# Substitutions in a minibinder against a pyridoxamine 5'-phosphate oxidase family protein

An arginine at the start of a helix marked this site on the target, a pyridoxamine 5'-phosphate oxidase family protein from Streptomycetaceae. Every structure and binding change described here was computed, and none was measured.

Target sequence: MSTPRAEHEAALALLAAVPYGRLALTREALPHMAVTRHIVTPDGHLILRTHKGWDIHRSADGAVVAYVADNTASGQPEAWAVQLTGTAYAMTPTRAQRMRFGEQPAAADGVPFEPVYLRIEPGYATSYRVSGLPQ

Starting binder, 82 residues: GRFELEEVEESVSRSRGSTTVEIFFESKDGRVYIDLYIIRKDGKVRFTVRAIELDENGRPERSDPREISEEEAREFLRELLR

Here is the predicted structure of the unmutated complex.
Amino acid sequence: MSTPRAEHEAALALLAAVPYGRLALTREALPHMAVTRHIVTPDGHLILRTHKGWDIHRSADGAVVAYVADNTASGQPEAWAVQLTGTAYAMTPTRAQRMRFGEQPAAADGVPFEPVYLRIEPGYATSYRVSGLPQ
Amino acid sequence: GRFELEEVEESVSRSRGSTTVEIFFESKDGRVYIDLYIIRKDGKVRFTVRAIELDENGRPERSDPREISEEEAREFLRELLR
């Protein structure tokens, strides 16, 4: 049995192991979902890279959001998913952080990809696991 | 080798009760970077370091952070700032 702090730290470690997740937010009173590239900073925050043209960052700035990542499509028999909830803020990443994101997509929906960034300060993070996934 | 200080960034997380300083160094030939985090939380201080090397196309190779001791962090800072 793990403590809430240990469970939170384990969830962040799983998030750090994959490059993409799904952001959930409210936009004009409706739920919205977006696939975003993320990194986890050593102090336990997430930084997301999204496309400016999707205009997600304006709705997310200052809002409580949810973020999910998983390895269920990895082909591994052991699968996990992580969910966190936290407040998101628009931000400009440091040069070191931008380097960790690496190359960006060339285009999004037929226009050049234009990166914008959000920082999520996690309030809660949990994980769950399944074993013996059929291949 | 020989590094130059590129960036210092401080941030405060009120929800996590932590203060973070990121110190970023670049080698003079621009091919190696050192990213050091100093994280203060609950009266404790943690140090992590990540070395990022560029491949022949100028792209960062995959790197993992490593937690280091205070003694190791002081040694890195001494060498990187001399």

The binder's strands lay against that helix, around target Arg95, and against the target's Pro42–Asp43 loop. Each candidate was made from the best design so far, called the parent sequence.

## Glutamate 6 to alanine, arginine 14 to lysine

Binder Glu6, on strand 1, formed a salt bridge with target Arg95, while loop residue Arg14 grazed target Glu121. The predicted interface was worse than that of the parent sequence, which was retained. No reliable pose emerged. The lost charge pair may have mattered, but neither substitution was tested alone.

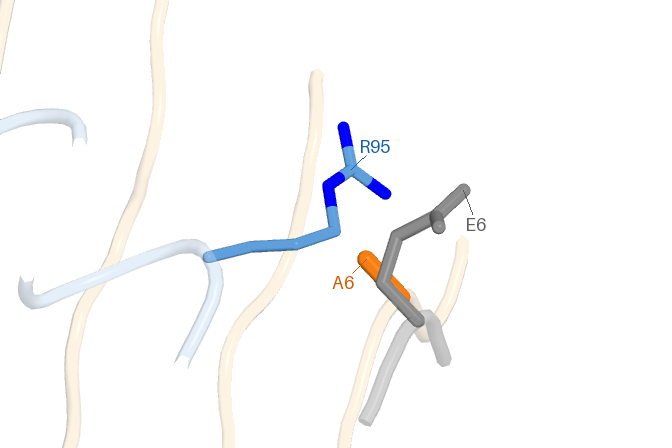
Glutamate 6 to alanine beside target Arg95, with the old side chain gray, the new one orange and the target's residues blue. In every panel, a dashed line is a polar contact in that particular model; only those that persist from model to model count as bonds in the text.

## Serine 13 to asparagine, arginine 16 to tyrosine, arginine 62 to alanine

Binder Ser13, on strand 1, hydrogen-bonded to target His45, and loop residue Arg16 to target His8 and the Asp43 backbone. Arg62, on strand 5, had no steady partner. The candidate was expected to bind more avidly and became the parent sequence.

Asn13 hydrogen-bonded to the backbone of target Asp43 and Gly44 and rested against His45. Tyr16 lay against target Glu9, Asp43 and Gly44, while Ala62 brushed target Arg100. The amide and ring plausibly fitted the target loop better, though their shares could not be separated.

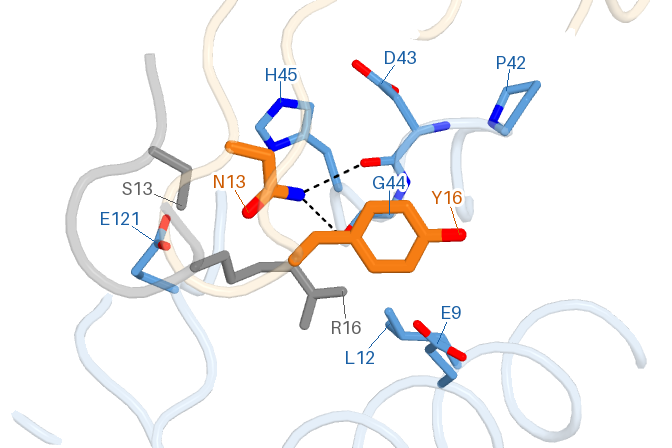
Arginine 16 to tyrosine and serine 13 to asparagine, near target Glu9, Asp43, Gly44 and His45.

## Alanine 62 to valine

Binder Ala62 only just reached target Arg100. The model indicated that valine greatly weakened the interface, so alanine stayed. Without a dependable pose, crowding by the branched side chain was only a possible explanation.

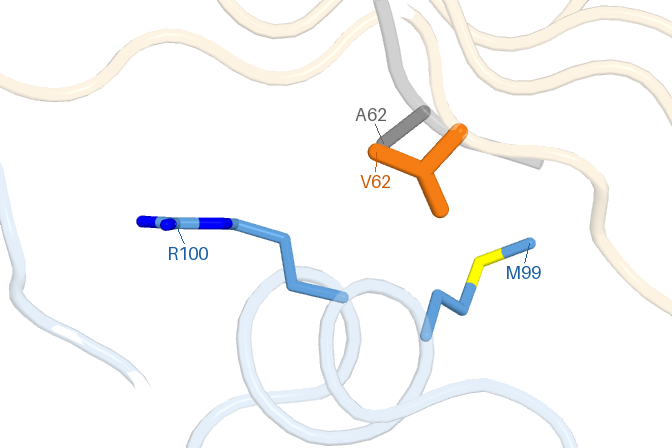
Alanine 62 to valine, near target Met99 and Arg100.

## Isoleucine 52 to alanine, proline 60 to valine

Binder Ile52 and Pro60, on strands 4 and 5, both rested on target Met99, and Pro60 also met target Gly102. The pair made a far poorer predicted binder and was dropped. The complex could not be modelled confidently. Nonpolar cover for the methionine, or proline's backbone constraint, may have been lost.

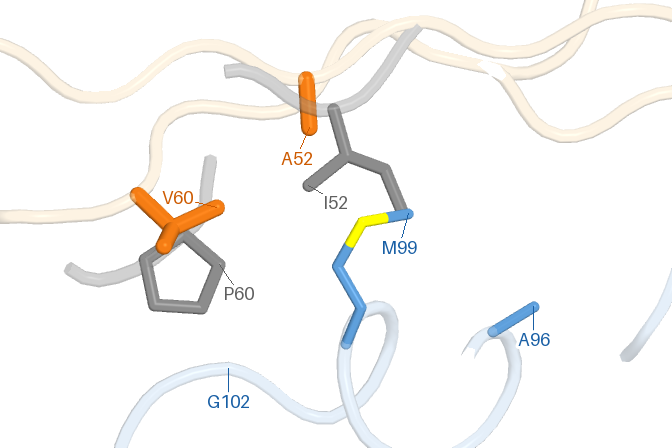
Proline 60 to valine and isoleucine 52 to alanine, near target Ala96, Met99 and Gly102.

## Glutamate 22 to leucine, glutamate 26 to arginine

On binder strand 2, Glu22 skimmed target Thr94 and Ala96, and Glu26 formed a salt bridge with target Arg95. The computed verdict was strongly destabilizing for binding, and the parent sequence stood. No trustworthy pose resulted. Repulsion between the new arginine and target Arg95 was a plausible contributor.

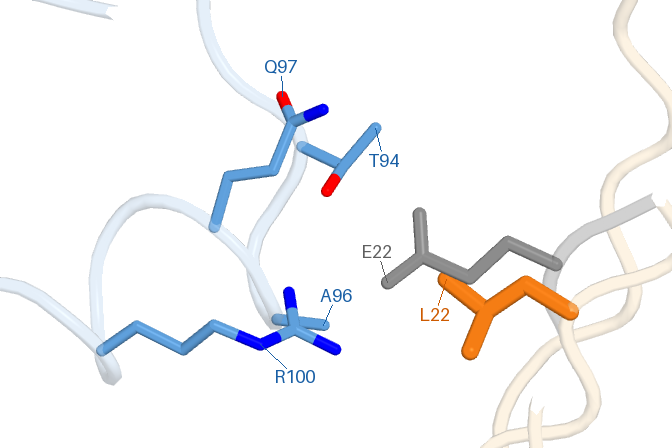
Glutamate 22 to leucine, near target Thr94 and Ala96.

## Glutamate 6 to alanine, tyrosine 16 to valine

Binder Glu6 paired with target Arg95, and Tyr16 covered target Glu9, Asp43 and Gly44. The predicted interface was about equal to that of the parent sequence, which was kept.

Ala6 scarcely reached the arginine, Val16 kept only target Glu9, and the backbone of binder Ser15 gained a hydrogen bond to target His8. The salt bridge from position 6 thus seemed dispensable in this setting.

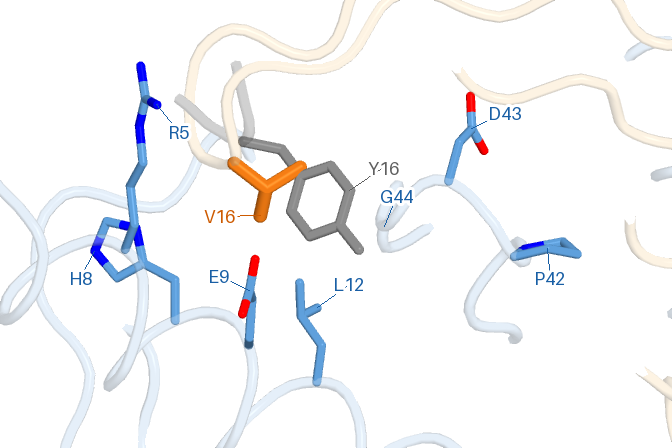
Tyrosine 16 to valine, near target His8, Glu9, Asp43 and Gly44.

## Tyrosine 33 to glycine, isoleucine 39 to arginine

On binder strand 3, Tyr33 hydrogen-bonded to target Arg95 and lay against it and Met99, while Ile39 covered target Pro42 and Asp43. The candidate was expected to bind far less avidly and was discarded. Its placement was uncertain. Glycine removes the ring and can loosen a strand, and arginine puts charge beside a nonpolar proline, so either could have hurt.

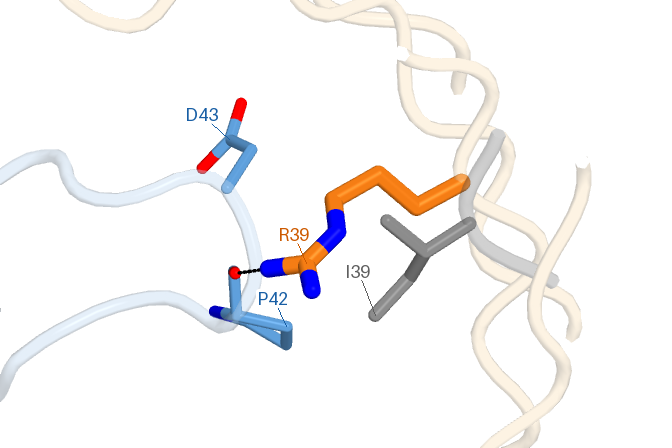
Isoleucine 39 to arginine, near target Pro42 and Asp43.

## Arginine 50 to isoleucine

Binder Arg50, on strand 4, pressed against target Arg100, bringing two positive charges together. In the model, isoleucine strengthened the interface, and it was carried forward.

Ile50 kept contact with target Arg100 and added Pro42. This lone substitution probably relieved repulsion while supplying a nonpolar side chain suited both to a strand and to the proline ring.

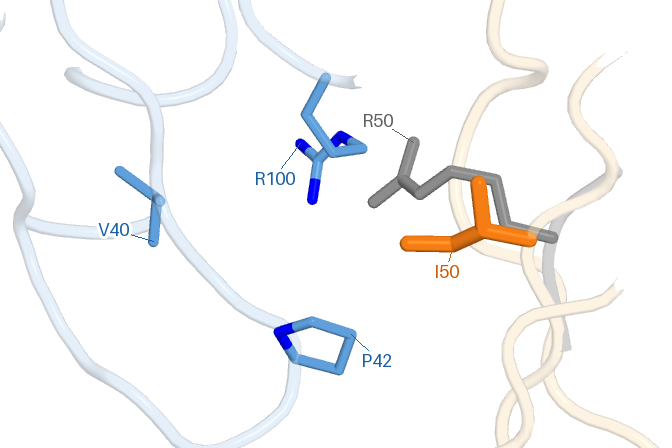
Arginine 50 to isoleucine, near target Val40, Pro42 and Arg100.

## Tyrosine 37 to isoleucine, aspartate 42 to glutamate, alanine 62 to tyrosine

Binder Tyr37, on strand 3, covered target Pro42 and Asp43. Binder Asp42, in a loop, formed a salt bridge with target Arg5 near the like-charged Glu9, and binder Ala62 grazed target Arg100. The result was a much poorer predicted binder than the parent sequence and was set aside. No clear pose explained it, although this was another loss involving added bulk at position 62.

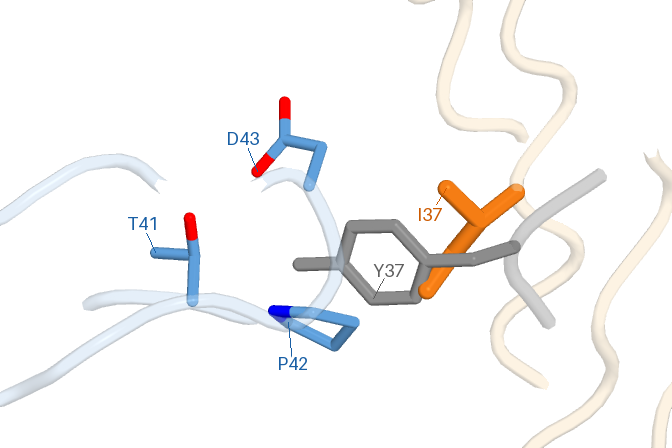
Tyrosine 37 to isoleucine, near target Thr41, Pro42 and Asp43.

## Arginine 59 to lysine

Binder Arg59, on strand 5, lay against target Glu103 in a salt bridge. The modelled verdict was roughly neutral for binding, and arginine stayed. Lys59 made the same contacts, suggesting that either long, positive side chain could serve.

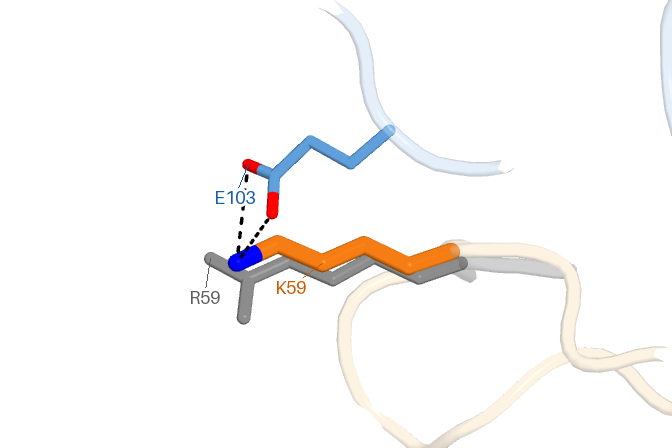
Arginine 59 to lysine, beside target Glu103.

## Asparagine 13 to glutamine, lysine 41 to asparagine

Binder Asn13 hydrogen-bonded to the backbone of target Asp43 and Gly44. Lys41, on strand 3, paired with target Glu9 but sat near the positive Arg5. The predicted interface was far worse, and neither substitution was kept. No convincing pose emerged. The longer glutamine may have misplaced its amide, or the lost salt bridge may have mattered.

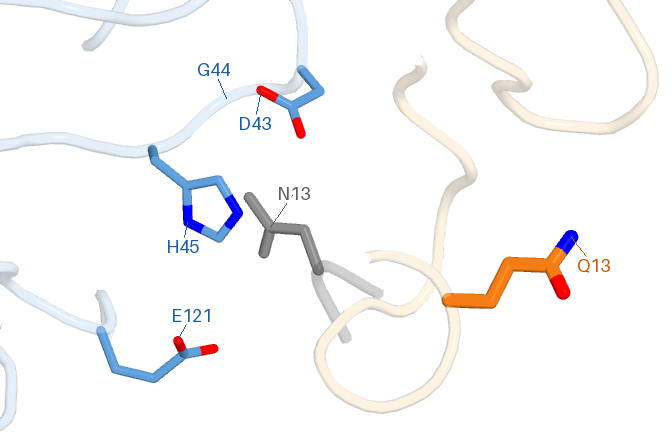
Asparagine 13 to glutamine, laid onto the earlier design's pose near target Asp43, Gly44 and His45.

## Serine 15 to phenylalanine, phenylalanine 24 to leucine

Binder loop residue Ser15 hydrogen-bonded to target Glu121 and touched Pro122. Phe24, on strand 2, covered target Arg95, Ala96 and Met99. The candidate was expected to bind more avidly and replaced the parent sequence.

Phe15 nestled against target Pro4, Arg5, His8 and Pro122, with a backbone hydrogen bond to Arg5. Leu24 kept its predecessor's partners. The new ring's broad packing was a likely source of the gain, though no candidate isolated it.

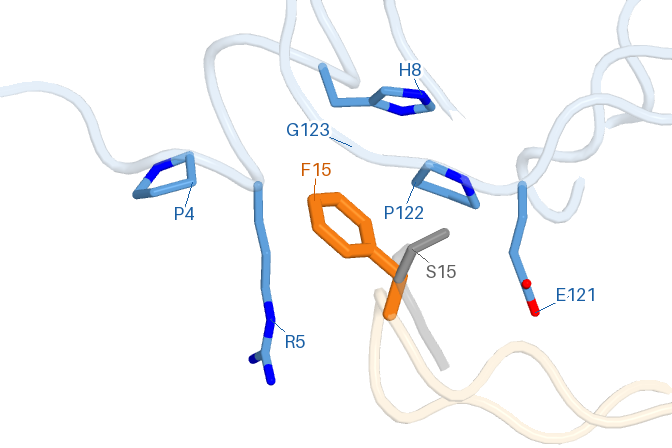
Serine 15 to phenylalanine, near target Pro4, Arg5, His8 and Pro122.

## Glutamate 6 to valine, glutamate 7 to tyrosine

On binder strand 1, Glu6 formed its salt bridge with target Arg95, and Glu7 hydrogen-bonded to that arginine's backbone. The model indicated a stronger interface, and both substitutions were carried forward.

Val6 hardly met the arginine. Tyr7 lay on target Thr94 and hydrogen-bonded to it and to the backbone of Arg95 and Ala96. A ring tipped with a hydroxyl plausibly suited the start of this helix, where backbone groups tend to lack partners, though valine's preference for strands may also have helped.

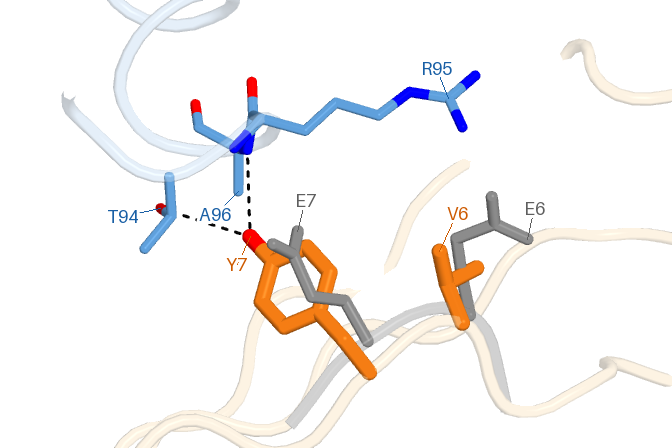
Glutamate 7 to tyrosine and glutamate 6 to valine, near target Thr94, Arg95 and Ala96.

## Valine 12 to histidine, phenylalanine 15 to glutamate, tyrosine 37 to isoleucine

Binder Val12, on strand 1, grazed target His45, and Phe15 occupied the patch around target Pro4 and Pro122. Tyr37 covered target Pro42 and Asp43 and hydrogen-bonded to Gln97. The substitutions made a poorer predicted binder and were dropped.

His12 found no steady partner, Glu15 lost the ring's packing and sat near the negative target Glu121, and Ile37 kept only target Pro42. Repulsion and reduced packing may both have contributed.

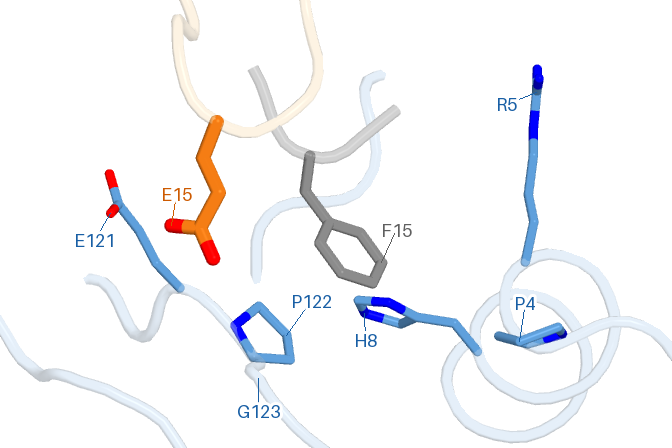
Phenylalanine 15 to glutamate, near target Pro4, His8, Glu121 and Pro122.

## Tyrosine 7 to phenylalanine, tyrosine 33 to valine, proline 65 to aspartate

Binder Tyr7 engaged target Thr94 through Ala96, Tyr33 held target Arg95 and Met99, and loop residue Pro65 skimmed target Pro42 and Arg100. The computed verdict was strongly destabilizing, so the parent sequence stood.

Phe7 made no lasting contact, Val33 kept only target Met99, and Asp65 brushed target Arg100. Losing the hydrogen bonds of both tyrosines was a plausible cause, although the effects were not separated.

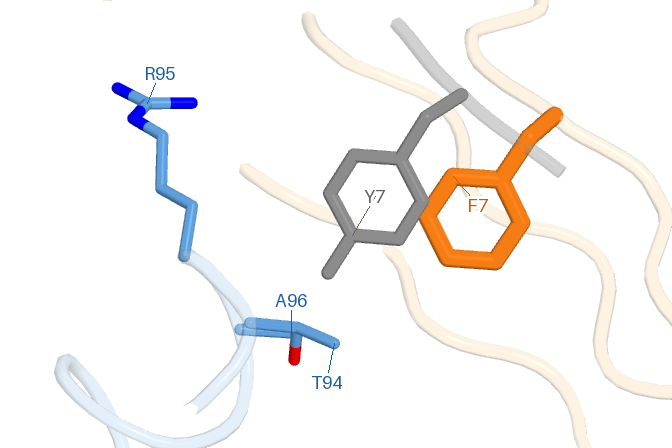
Tyrosine 7 to phenylalanine, near target Thr94, Arg95 and Ala96.

## Serine 11 to threonine, tyrosine 16 to asparagine, tyrosine 37 to phenylalanine

Binder Ser11, on strand 1, grazed target Asp43. Tyr16 spanned target Arg5, His8, Glu9, Leu12 and Gly44, and Tyr37 met target Pro42, Asp43 and Gln97. The predicted interface was worse than that of the parent sequence, which was retained.

Thr11 hydrogen-bonded to target Asp43 and Asn16 to its backbone, while Phe37 kept only target Pro42. The new bonds apparently did not repay the lost packing and tyrosine hydrogen bonds.

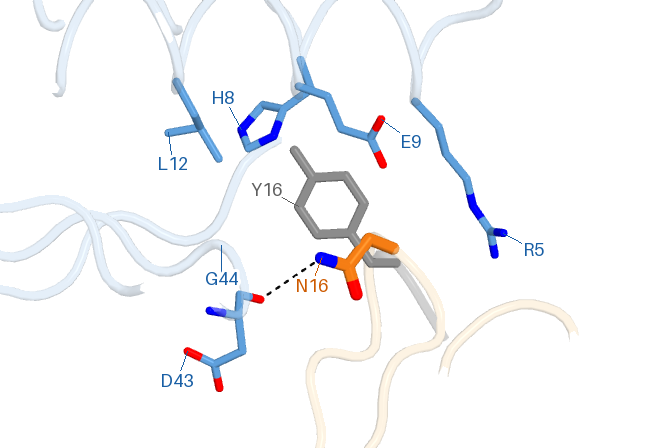
Tyrosine 16 to asparagine, near target His8, Glu9, Leu12 and Asp43.

## The final design and the target's preferences

The best design carried Val6, Tyr7, Asn13, Phe15, Tyr16, Leu24, Ile50 and Ala62. It was predicted to bind far better than the start, with a confidently modelled interface.

Final sequence: GRFELVYVEESVNRFYGSTTVEILFESKDGRVYIDLYIIRKDGKVRFTVIAIELDENGRPEASDPREISEEEAREFLRELLR

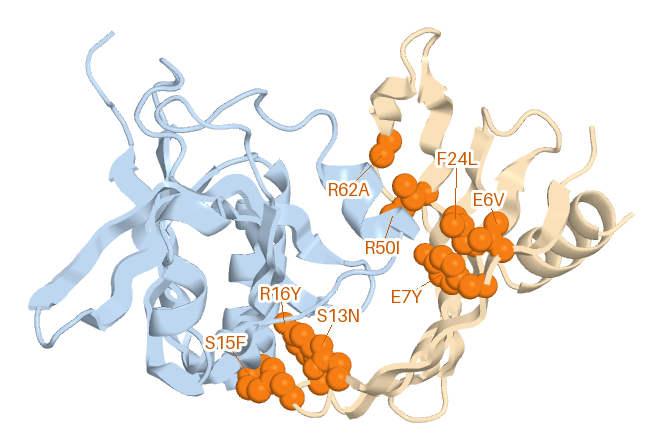
The final complex, with the target pale blue, the binder pale orange and side chains that differ from the start as orange spheres.

Along the target's Thr94–Glu103 stretch, the predictions favored hydrogen-bonding tyrosines at binder positions 7 and 33 and nonpolar side chains at 24, 50, 52 and 60. Binder Glu26 complemented target Arg95, and either arginine or lysine at 59 complemented target Glu103.

Around the target's Pro42 loop, they favored a short amide at binder position 13, tyrosine at 37 and isoleucine at 39. Against the target's first helix, they favored aromatic rings at binder positions 15 and 16.

The predictions argued against enlarging binder Ala62, stripping away the interface tyrosines, and placing like charges near target Arg95, Arg100 or Glu121. Only binder positions 50, 59 and 62 were tested singly, so the other preferences remained inferences from combined substitutions and modelled contacts.